# Side-chain replacements in a minibinder against a DUF4357 protein

The target is a DUF4357 domain-containing protein from Paenibacillaceae, possibly a single domain of it: MLTIKAKLKPAPQSNLTANIFLNDATGVYDSSAGIYERVVLLPGSILAKHDTKGWIYRDLESLVRSEHVEKIGNQYKVLKPIVGSTSGTAAAVLGEGVVPNGFDEWKLATGKSINESGER

The starting design is a 63-residue helical minibinder: MSERARTEAEFTRRFAPRMLRRIRESKRYLRSPASKGLPPYIRRLVEAAVRSMEREVRENFGQ

The two are predicted to dock like this:
């Protein structure tokens, strides 16, 4: 963490944030952020049902308690921006039984995945 | 129209209703008292994302 700060370049490079889309969810991808902070899920995004024994479920229940998401039937609606990893956010959107590569699943405005765009 | 611009227009057309919902919900959140606690960096990202989506919808659907 401190090493990264000491190596910051004098001016921001063109590391642009990009809107990313998956199913009925929208995120903001920041390639310069840490691996657990690369995607911000936007309010209104829909997350899928998750197995109560799955690792995503505990995070979702915590987010319900903090009012970051609202459970609606078997889905979740994002109320406040949620920060997470590229693959963790993709897993939340896609649902139980999916172990995604988020860099392949999230699509940029071009229709290309993050991997296909070279934005990784 | 370039290939990139055409591809983006086709993508936006498929997802425009979802973009409009994301814009509406994000703006509602940003106006709410709950957004007062949002870290400034995240707030700036959300605001920029909303403006970018508004621009895409406007440019690809016309006025």
């Amino acid at each position: 963490m401190l090493t990264i700060k000491a190596k910051l370049k004098p001016a921001p490079q063109s590391n642009l944030t990009a809107n990313i889309f998956l199913n009925d969810a929208t995120g903001v991808y920041d390639s310069s952020a840490g691996i657990y902070e690369r995607v911000v899920l936007l309010p209104g995004s829909i997350l899928a049902k998750h197995d109560t024994k799955g690792w995503i479920y505990r995070d979702l229940e915590s987010l319900v308690r903090s009012e970051h998401v609202e459970k609606i039937g078997n889905q979740y609606k994002v109320l406040k921006p949620i920060v997470g990893s590229t693959s963790g956010t993709a897993a939340a959107v896609l649902g139980e039984g999916v172990v995604p590569n988020g860099f392949d699943e999230w699509k940029l405005a071009t229709g290309k995945s993050i991997n296909e765009s070279g934005e990784r | 129209m370039s290939e990139r611009a055409r591809t983006e227009a086709e993508f936006t057309r498929r997802f425009a209703p979802r973009m409009l919902r994301r814009i509406r919900e994000s703006k509602r959140y940003l106006r709410s008292p709950a957004s007062k606690g949002l870290p400034p960096y995240i707030r700036r990202l959300v605001e920029a994302a909303v403006r970018s989506m508004e621009r895409e919808v406007r440019e690809n659907f016309g006025q």

Binder helices 1 and 3 lie across target strands bearing Asn19, Phe21, Thr26, Val28 and Val40, and reach loops around target Asp24, Pro43, Pro81 and Ala109. All structures and outcomes here are computed, not measured. Each trial is compared with the baseline, the best design so far. Residues belong to the binder unless identified as the target's.

## Helix 1 and the target loops

Trial 1 makes the replacement E8R, where Glu8 rests against target Thr110. It is predicted to improve binding and enters the baseline. Arg8 only grazes target Ala109 and Thr110, so contacts do not explain the gain.

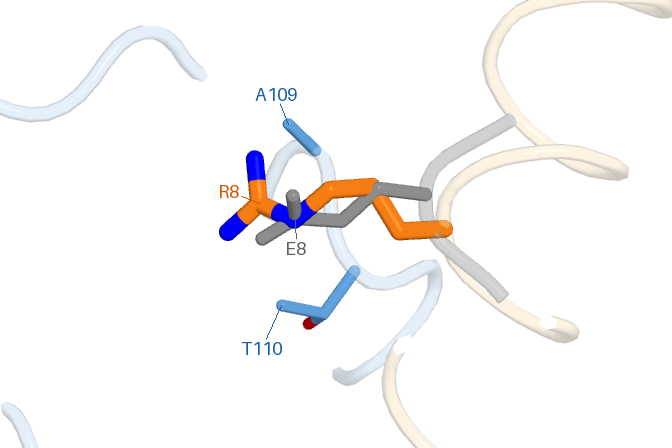
E8R near target Ala109 and Thr110, with the old side chain gray, the new one orange and target residues blue. Each close-up shows one of several predicted models, with close polar atoms joined by dashes; the text goes by what most predictions agree on, which may be fewer bonds.

Trial 2 combines R8Q, E25D and Y29R. Besides the light contact at Arg8, this alters Glu25, which meets target Pro43 and Gly44 and pairs with target Lys77, and Tyr29, which lies against target Pro43, Lys80 and Pro81. The set is predicted to destabilize the complex severely, leaving no reliable placement. Losing an aromatic ring against prolines is one possible cause.

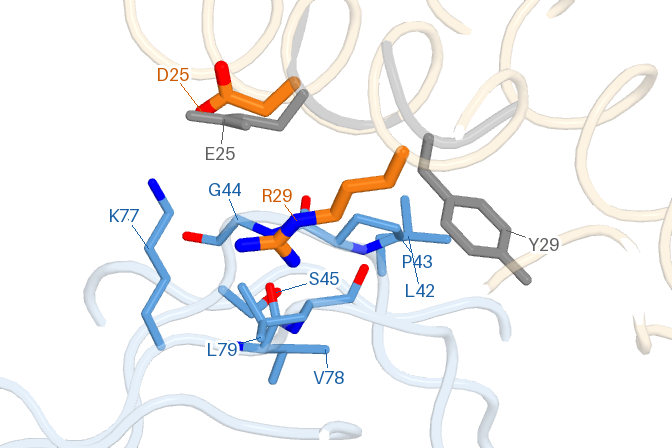
Y29R and E25D superimposed on the baseline near target Pro43, Gly44 and Lys77.

Trial 3 introduces E25R, I42V and S52D. Glu25 pairs with target Lys77, Ile42 contacts target Val40, and Ser52 hydrogen-bonds to target Asn19. The modelled interaction gets much weaker, with no dependable pose. Charge repulsion or lost packing could contribute, but the three effects cannot be separated.

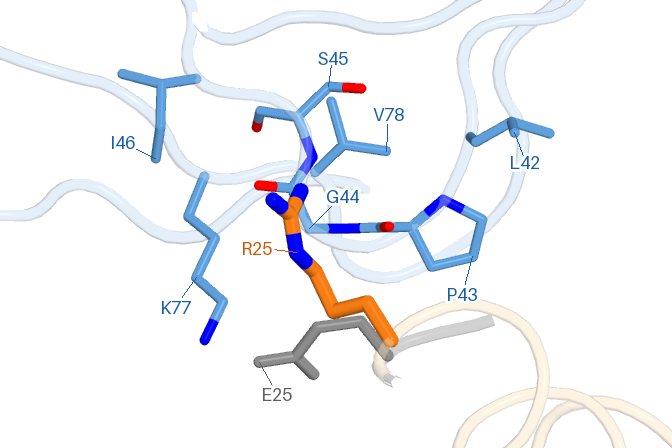
E25R superimposed on the baseline near target Pro43, Gly44 and Lys77.

Trial 4 repeats R8Q and E25D, keeping Tyr29. Predicted binding is essentially unchanged, and the baseline stays. Gln8 grazes the same loop, while Asp25 keeps its packing but loses the salt bridge. This points to Y29R as the damaging replacement in trial 2.

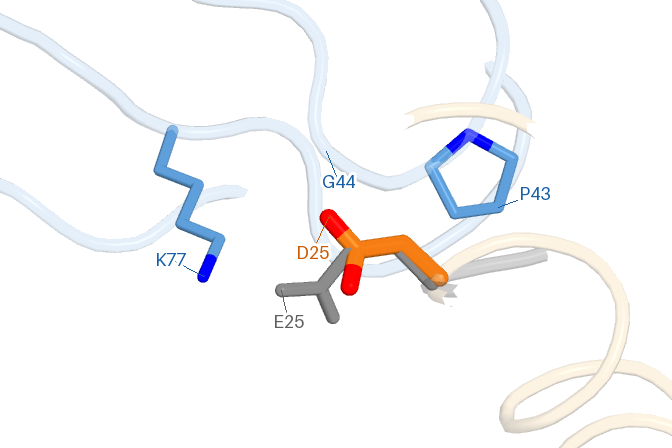
E25D beside target Pro43, Gly44 and Lys77.

## The central strands

Trial 5 pairs R18Q with A49G. Arg18 contacts target Asn23 and Asp24, hydrogen-bonding to the former's backbone, and the Ala49 backbone bonds to target Asn19. The pair is computed to be favorable, and both are kept. Those hydrogen bonds persist, and Gln18 adds one to target Thr26. Ile42 reaches target Val83 and Met53 reaches target Asn19, although Glu25 loses its salt bridge. Glycine may let helix 3 sit closer, but neither replacement is tested alone.

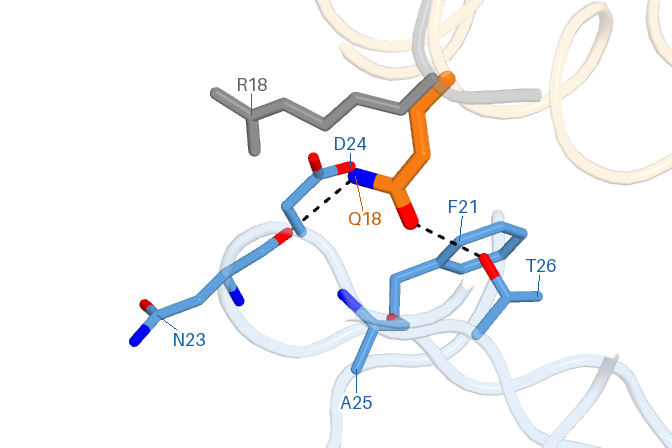
R18Q among target Asn23, Asp24 and Thr26.

Trial 6 makes S26A, Y41F and G49T. Ser26 brushes target Leu42 and Pro43, Tyr41 brushes target Asp30 and Ala33, and Gly49 bonds through its backbone to target Asn19. The combination is expected to hurt badly and yields no convincing complex. A branched threonine may crowd the strand, though two hydroxyl groups are also removed.

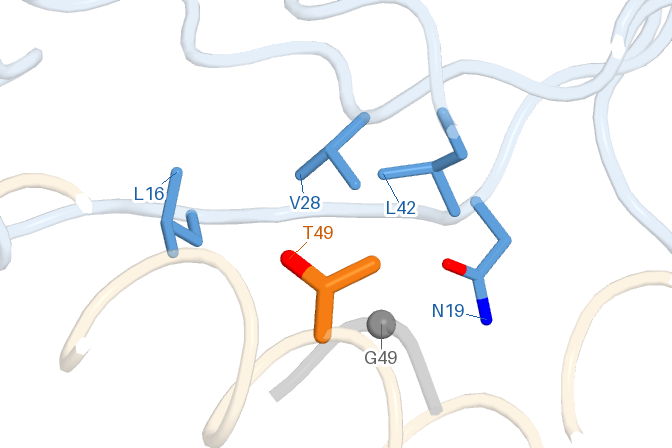
G49T near target Leu16, Asn19, Val28 and Leu42.

Trial 7 tests R22Y. Arg22 forms a salt bridge with target Asp24, bonds to the backbones of target Asp24 and Gly44, and lies against target Thr26. The replacement is predicted to impair binding sharply, and the binder finds no reliable position. A broad, rigid ring probably fits poorly where a flexible chain could bend away.

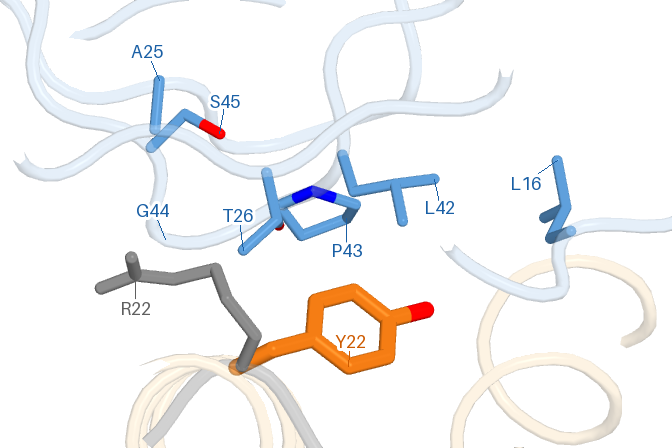
R22Y near target Thr26, Leu42 and Gly44.

Trial 8 tests I42T, where Ile42 sits against target Val40 and Val83. It is computed to be strongly unfavorable. The binder shifts, Thr42 meets target Gly111 instead, and Phe11 leaves target Leu108 and Ala109. The two valines apparently need a larger, nonpolar partner.

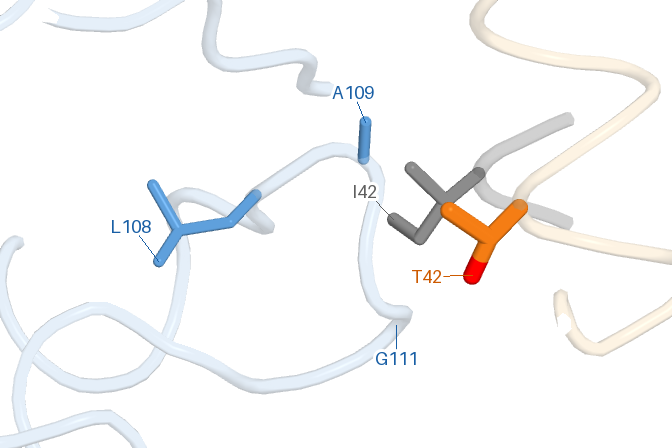
I42T near target Leu108, Ala109 and Gly111, with the two binders superimposed.

## Helix 1 along target Phe21 and Gly44

Trial 9 combines F15Y and R22V. Phe15 has no persistent target contact, while Arg22 holds its polar links to target Asp24 and Gly44. The pair is predicted to stabilize the complex and joins the baseline. Tyr15 meets target Phe21, and Val22 nestles against target Thr26, Leu42 and Gly44. Arg21 gives up its own salt bridge and takes over the backbone hydrogen bonds, while Gln18 switches its backbone bond from target Asn23 to Ala25. Compact packing with the bonds preserved may explain the gain, but credit cannot be divided.

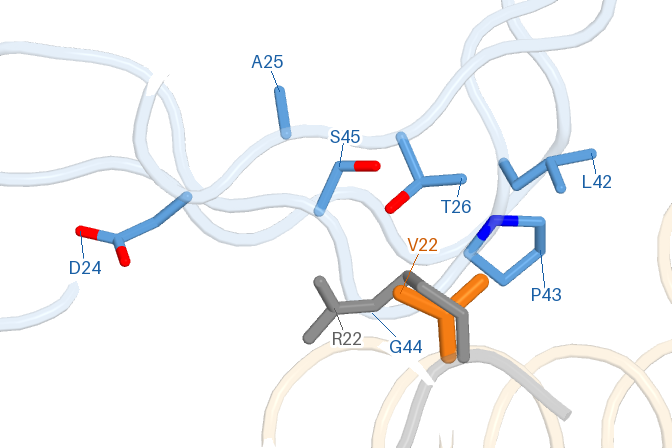
R22V among target Asp24, Thr26, Leu42 and Gly44.

Trial 10 tries E25D alone, with Glu25 again paired to target Lys77. The modelled interaction is about as strong as before, so Glu25 stays. Asp25 keeps the salt bridge and packing, although Arg24 now approaches the like charge of target Lys77. Either acid seems adequate.

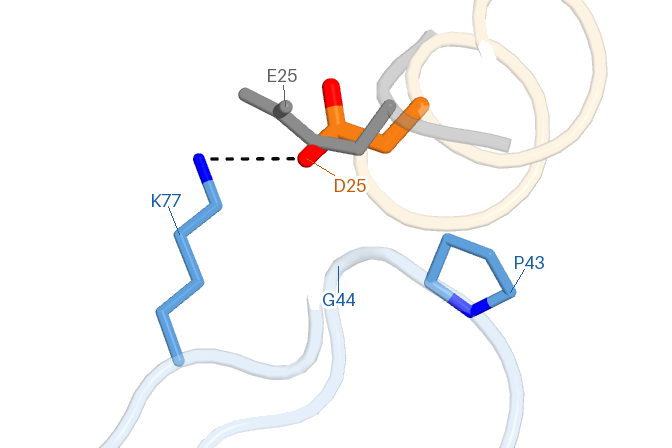
E25D next to target Pro43, Gly44 and Lys77.

## Contacts across the helical bundle

Trial 11 makes V22Q, A34V and L45Q. Val22 contacts target Thr26, Leu42 and Gly44, Ala34 in helix 2 skims target Lys80, and Leu45 covers target Val28 and Asp30. The set is predicted to destabilize the complex greatly, and no trustworthy pose emerges. Flexible amides may replace the nonpolar packing poorly, though no single cause is isolated.

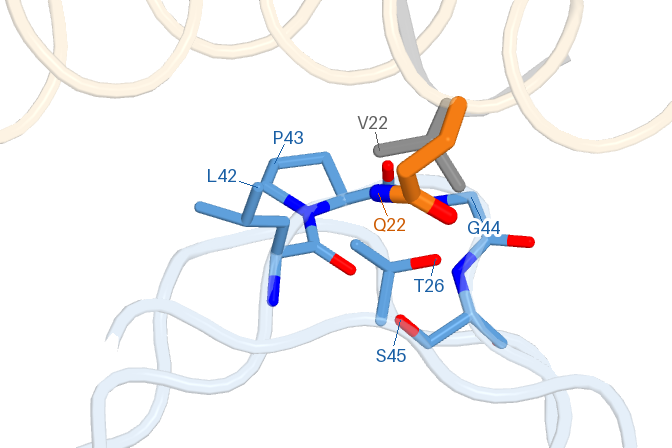
V22Q superimposed on the baseline near target Thr26, Leu42 and Gly44.

Trial 12 applies S52A to the serine that hydrogen-bonds to target Asn19. It is computed to be neutral and is not adopted. Ala52 makes only slight contact, suggesting that the bond contributes little.

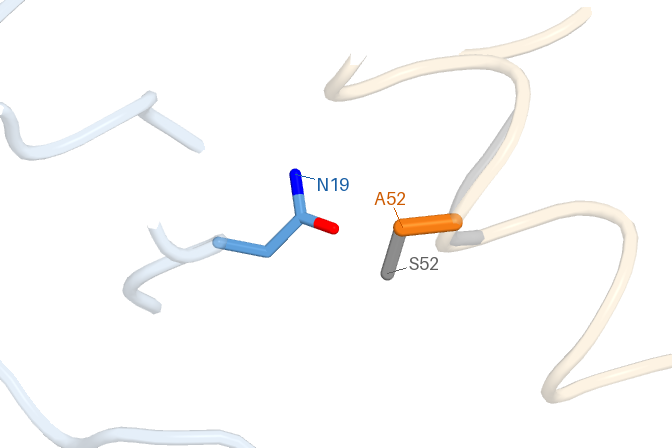
S52A beside target Asn19.

Trial 13 combines A9R, T12L and Y41R. Ala9 and Thr12 lack lasting target contacts, and Tyr41 now hydrogen-bonds to target Asp30. The modelled interaction gets stronger, and all three carry forward. Arg41 forms salt bridges with target Asp30 and Glu37, and Leu12 settles against target Phe21 and Ala109, while Phe11 loses target Phe21 and Leu108. Arg9 makes no regular contact. Charge pairing and nonpolar packing are both plausible sources of the gain.

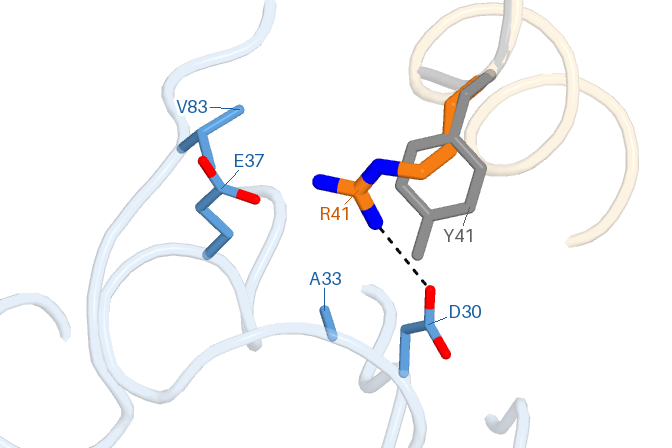
Y41R near target Asp30, Ala33, Glu37 and Val83.

Trial 14 pairs M19F with A34G, where Met19 contacts target Phe21 and Ala34 skims target Lys80. The pair is expected to hurt and is dropped. Phe19 still meets target Phe21, but Leu12 no longer does, Arg8 loses its packing on target Ala109, and Gly34 has no lasting contact. The ring may crowd its neighbors, or glycine may loosen helix 2.

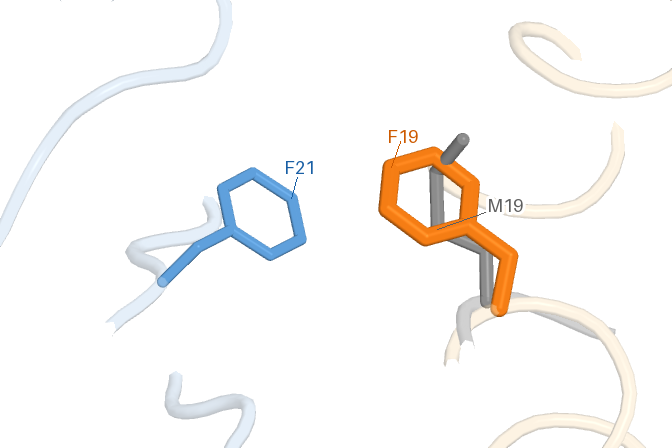
M19F beside target Phe21.

Trial 15 tests L45H, where Leu45 covers target Val28, Asp30 and Val40. Predicted binding holds about level, and Leu45 stays. His45 retains these contacts and hydrogen-bonds to target Asp30, which may offset the cost of burying a more polar group.

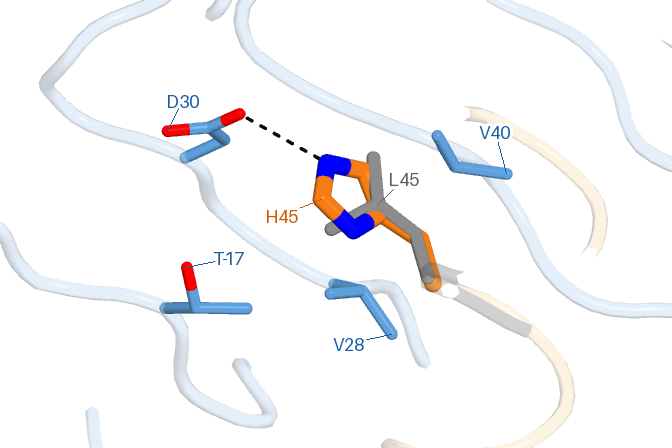
L45H among target Thr17, Val28, Asp30 and Val40.

## Around target Thr26 and Phe21

Trial 16 makes V22T and M53L. Both original residues touch target Thr26, and Val22 also meets target Leu42 and Gly44. The pair is computed to make little difference and is not kept. Thr22 loses target Gly44, while Leu53 adds target Asn19 and Phe21. Threonine probably fits because its shape resembles valine's.

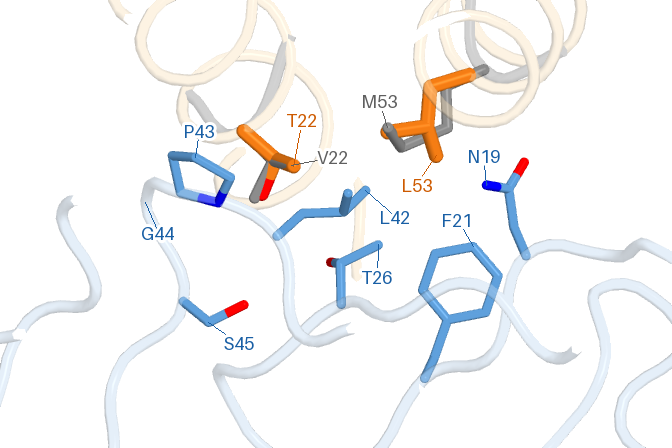
V22T and M53L near target Asn19, Phe21, Thr26 and Leu42.

Trial 17 introduces L12D and V22E. Leu12 lies against target Phe21 and Ala109, and Val22 against target Thr26, Leu42 and Gly44. The pair is predicted to impair binding severely. The binder adopts a different pose, with Asp12 grazing target Ile35 and Glu22 grazing target Thr3, Ile4 and Tyr36. Burying carboxylates at the original site is probably too costly.

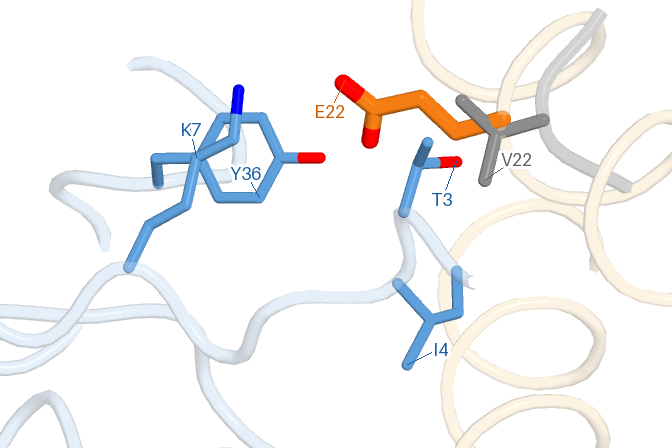
V22E near target Thr3, Ile4, Lys7 and Tyr36, with the two binders superimposed.

Trial 18 tests Y15K, where Tyr15 contacts target Phe21. The modelled interaction stays much the same, and Tyr15 remains. Lys15 keeps that contact and bonds to the backbone of target Asn23, while Phe11 replaces Leu12 against target Phe21. An aromatic ring seems unnecessary at position 15.

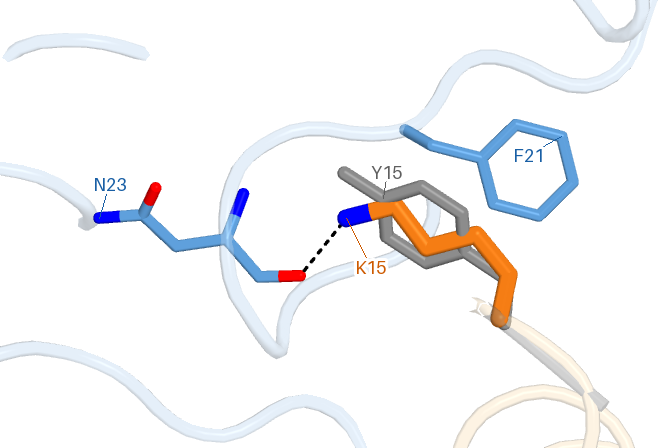
Y15K beside target Phe21 and Asn23.

## The resulting interface

The best design comes from trial 13 and carries E8R, A9R, T12L, F15Y, R18Q, R22V, Y41R and A49G. Its interface is modelled with confidence, and it is predicted to bind far better than the starting design.

Its sequence is: MSERARTRREFLRRYAPQMLRVIRESKRYLRSPASKGLPPRIRRLVEAGVRSMEREVRENFGQ

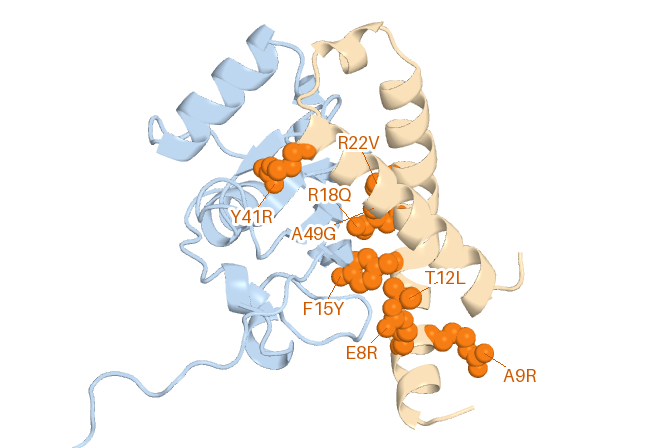
The final complex, with the target pale blue, the binder pale orange and side chains that differ from the start as orange spheres.

The predictions favor a largely nonpolar center: Ile42 on target Val40 and Val83, Val46 and Tyr29 by target Pro81, and Leu12 and Met19 on target Phe21. Position 22 suits compact valine or threonine, position 45 accepts leucine or histidine, and position 49 appears to need a small residue. Around this center, the favored design uses Gln18 and Arg21 to hydrogen-bond to the target backbone and Arg41 to meet target Asp30 and Glu37. Positions 8, 15 and 52 allow some variation, and position 25 takes either acid.

The predictions argue most directly against tyrosine at 22, threonine at 42 and arginine at 29. Combined replacements also caution, less certainly, against acids at 12 and 22, glutamine at 22 and 45, and threonine at 49.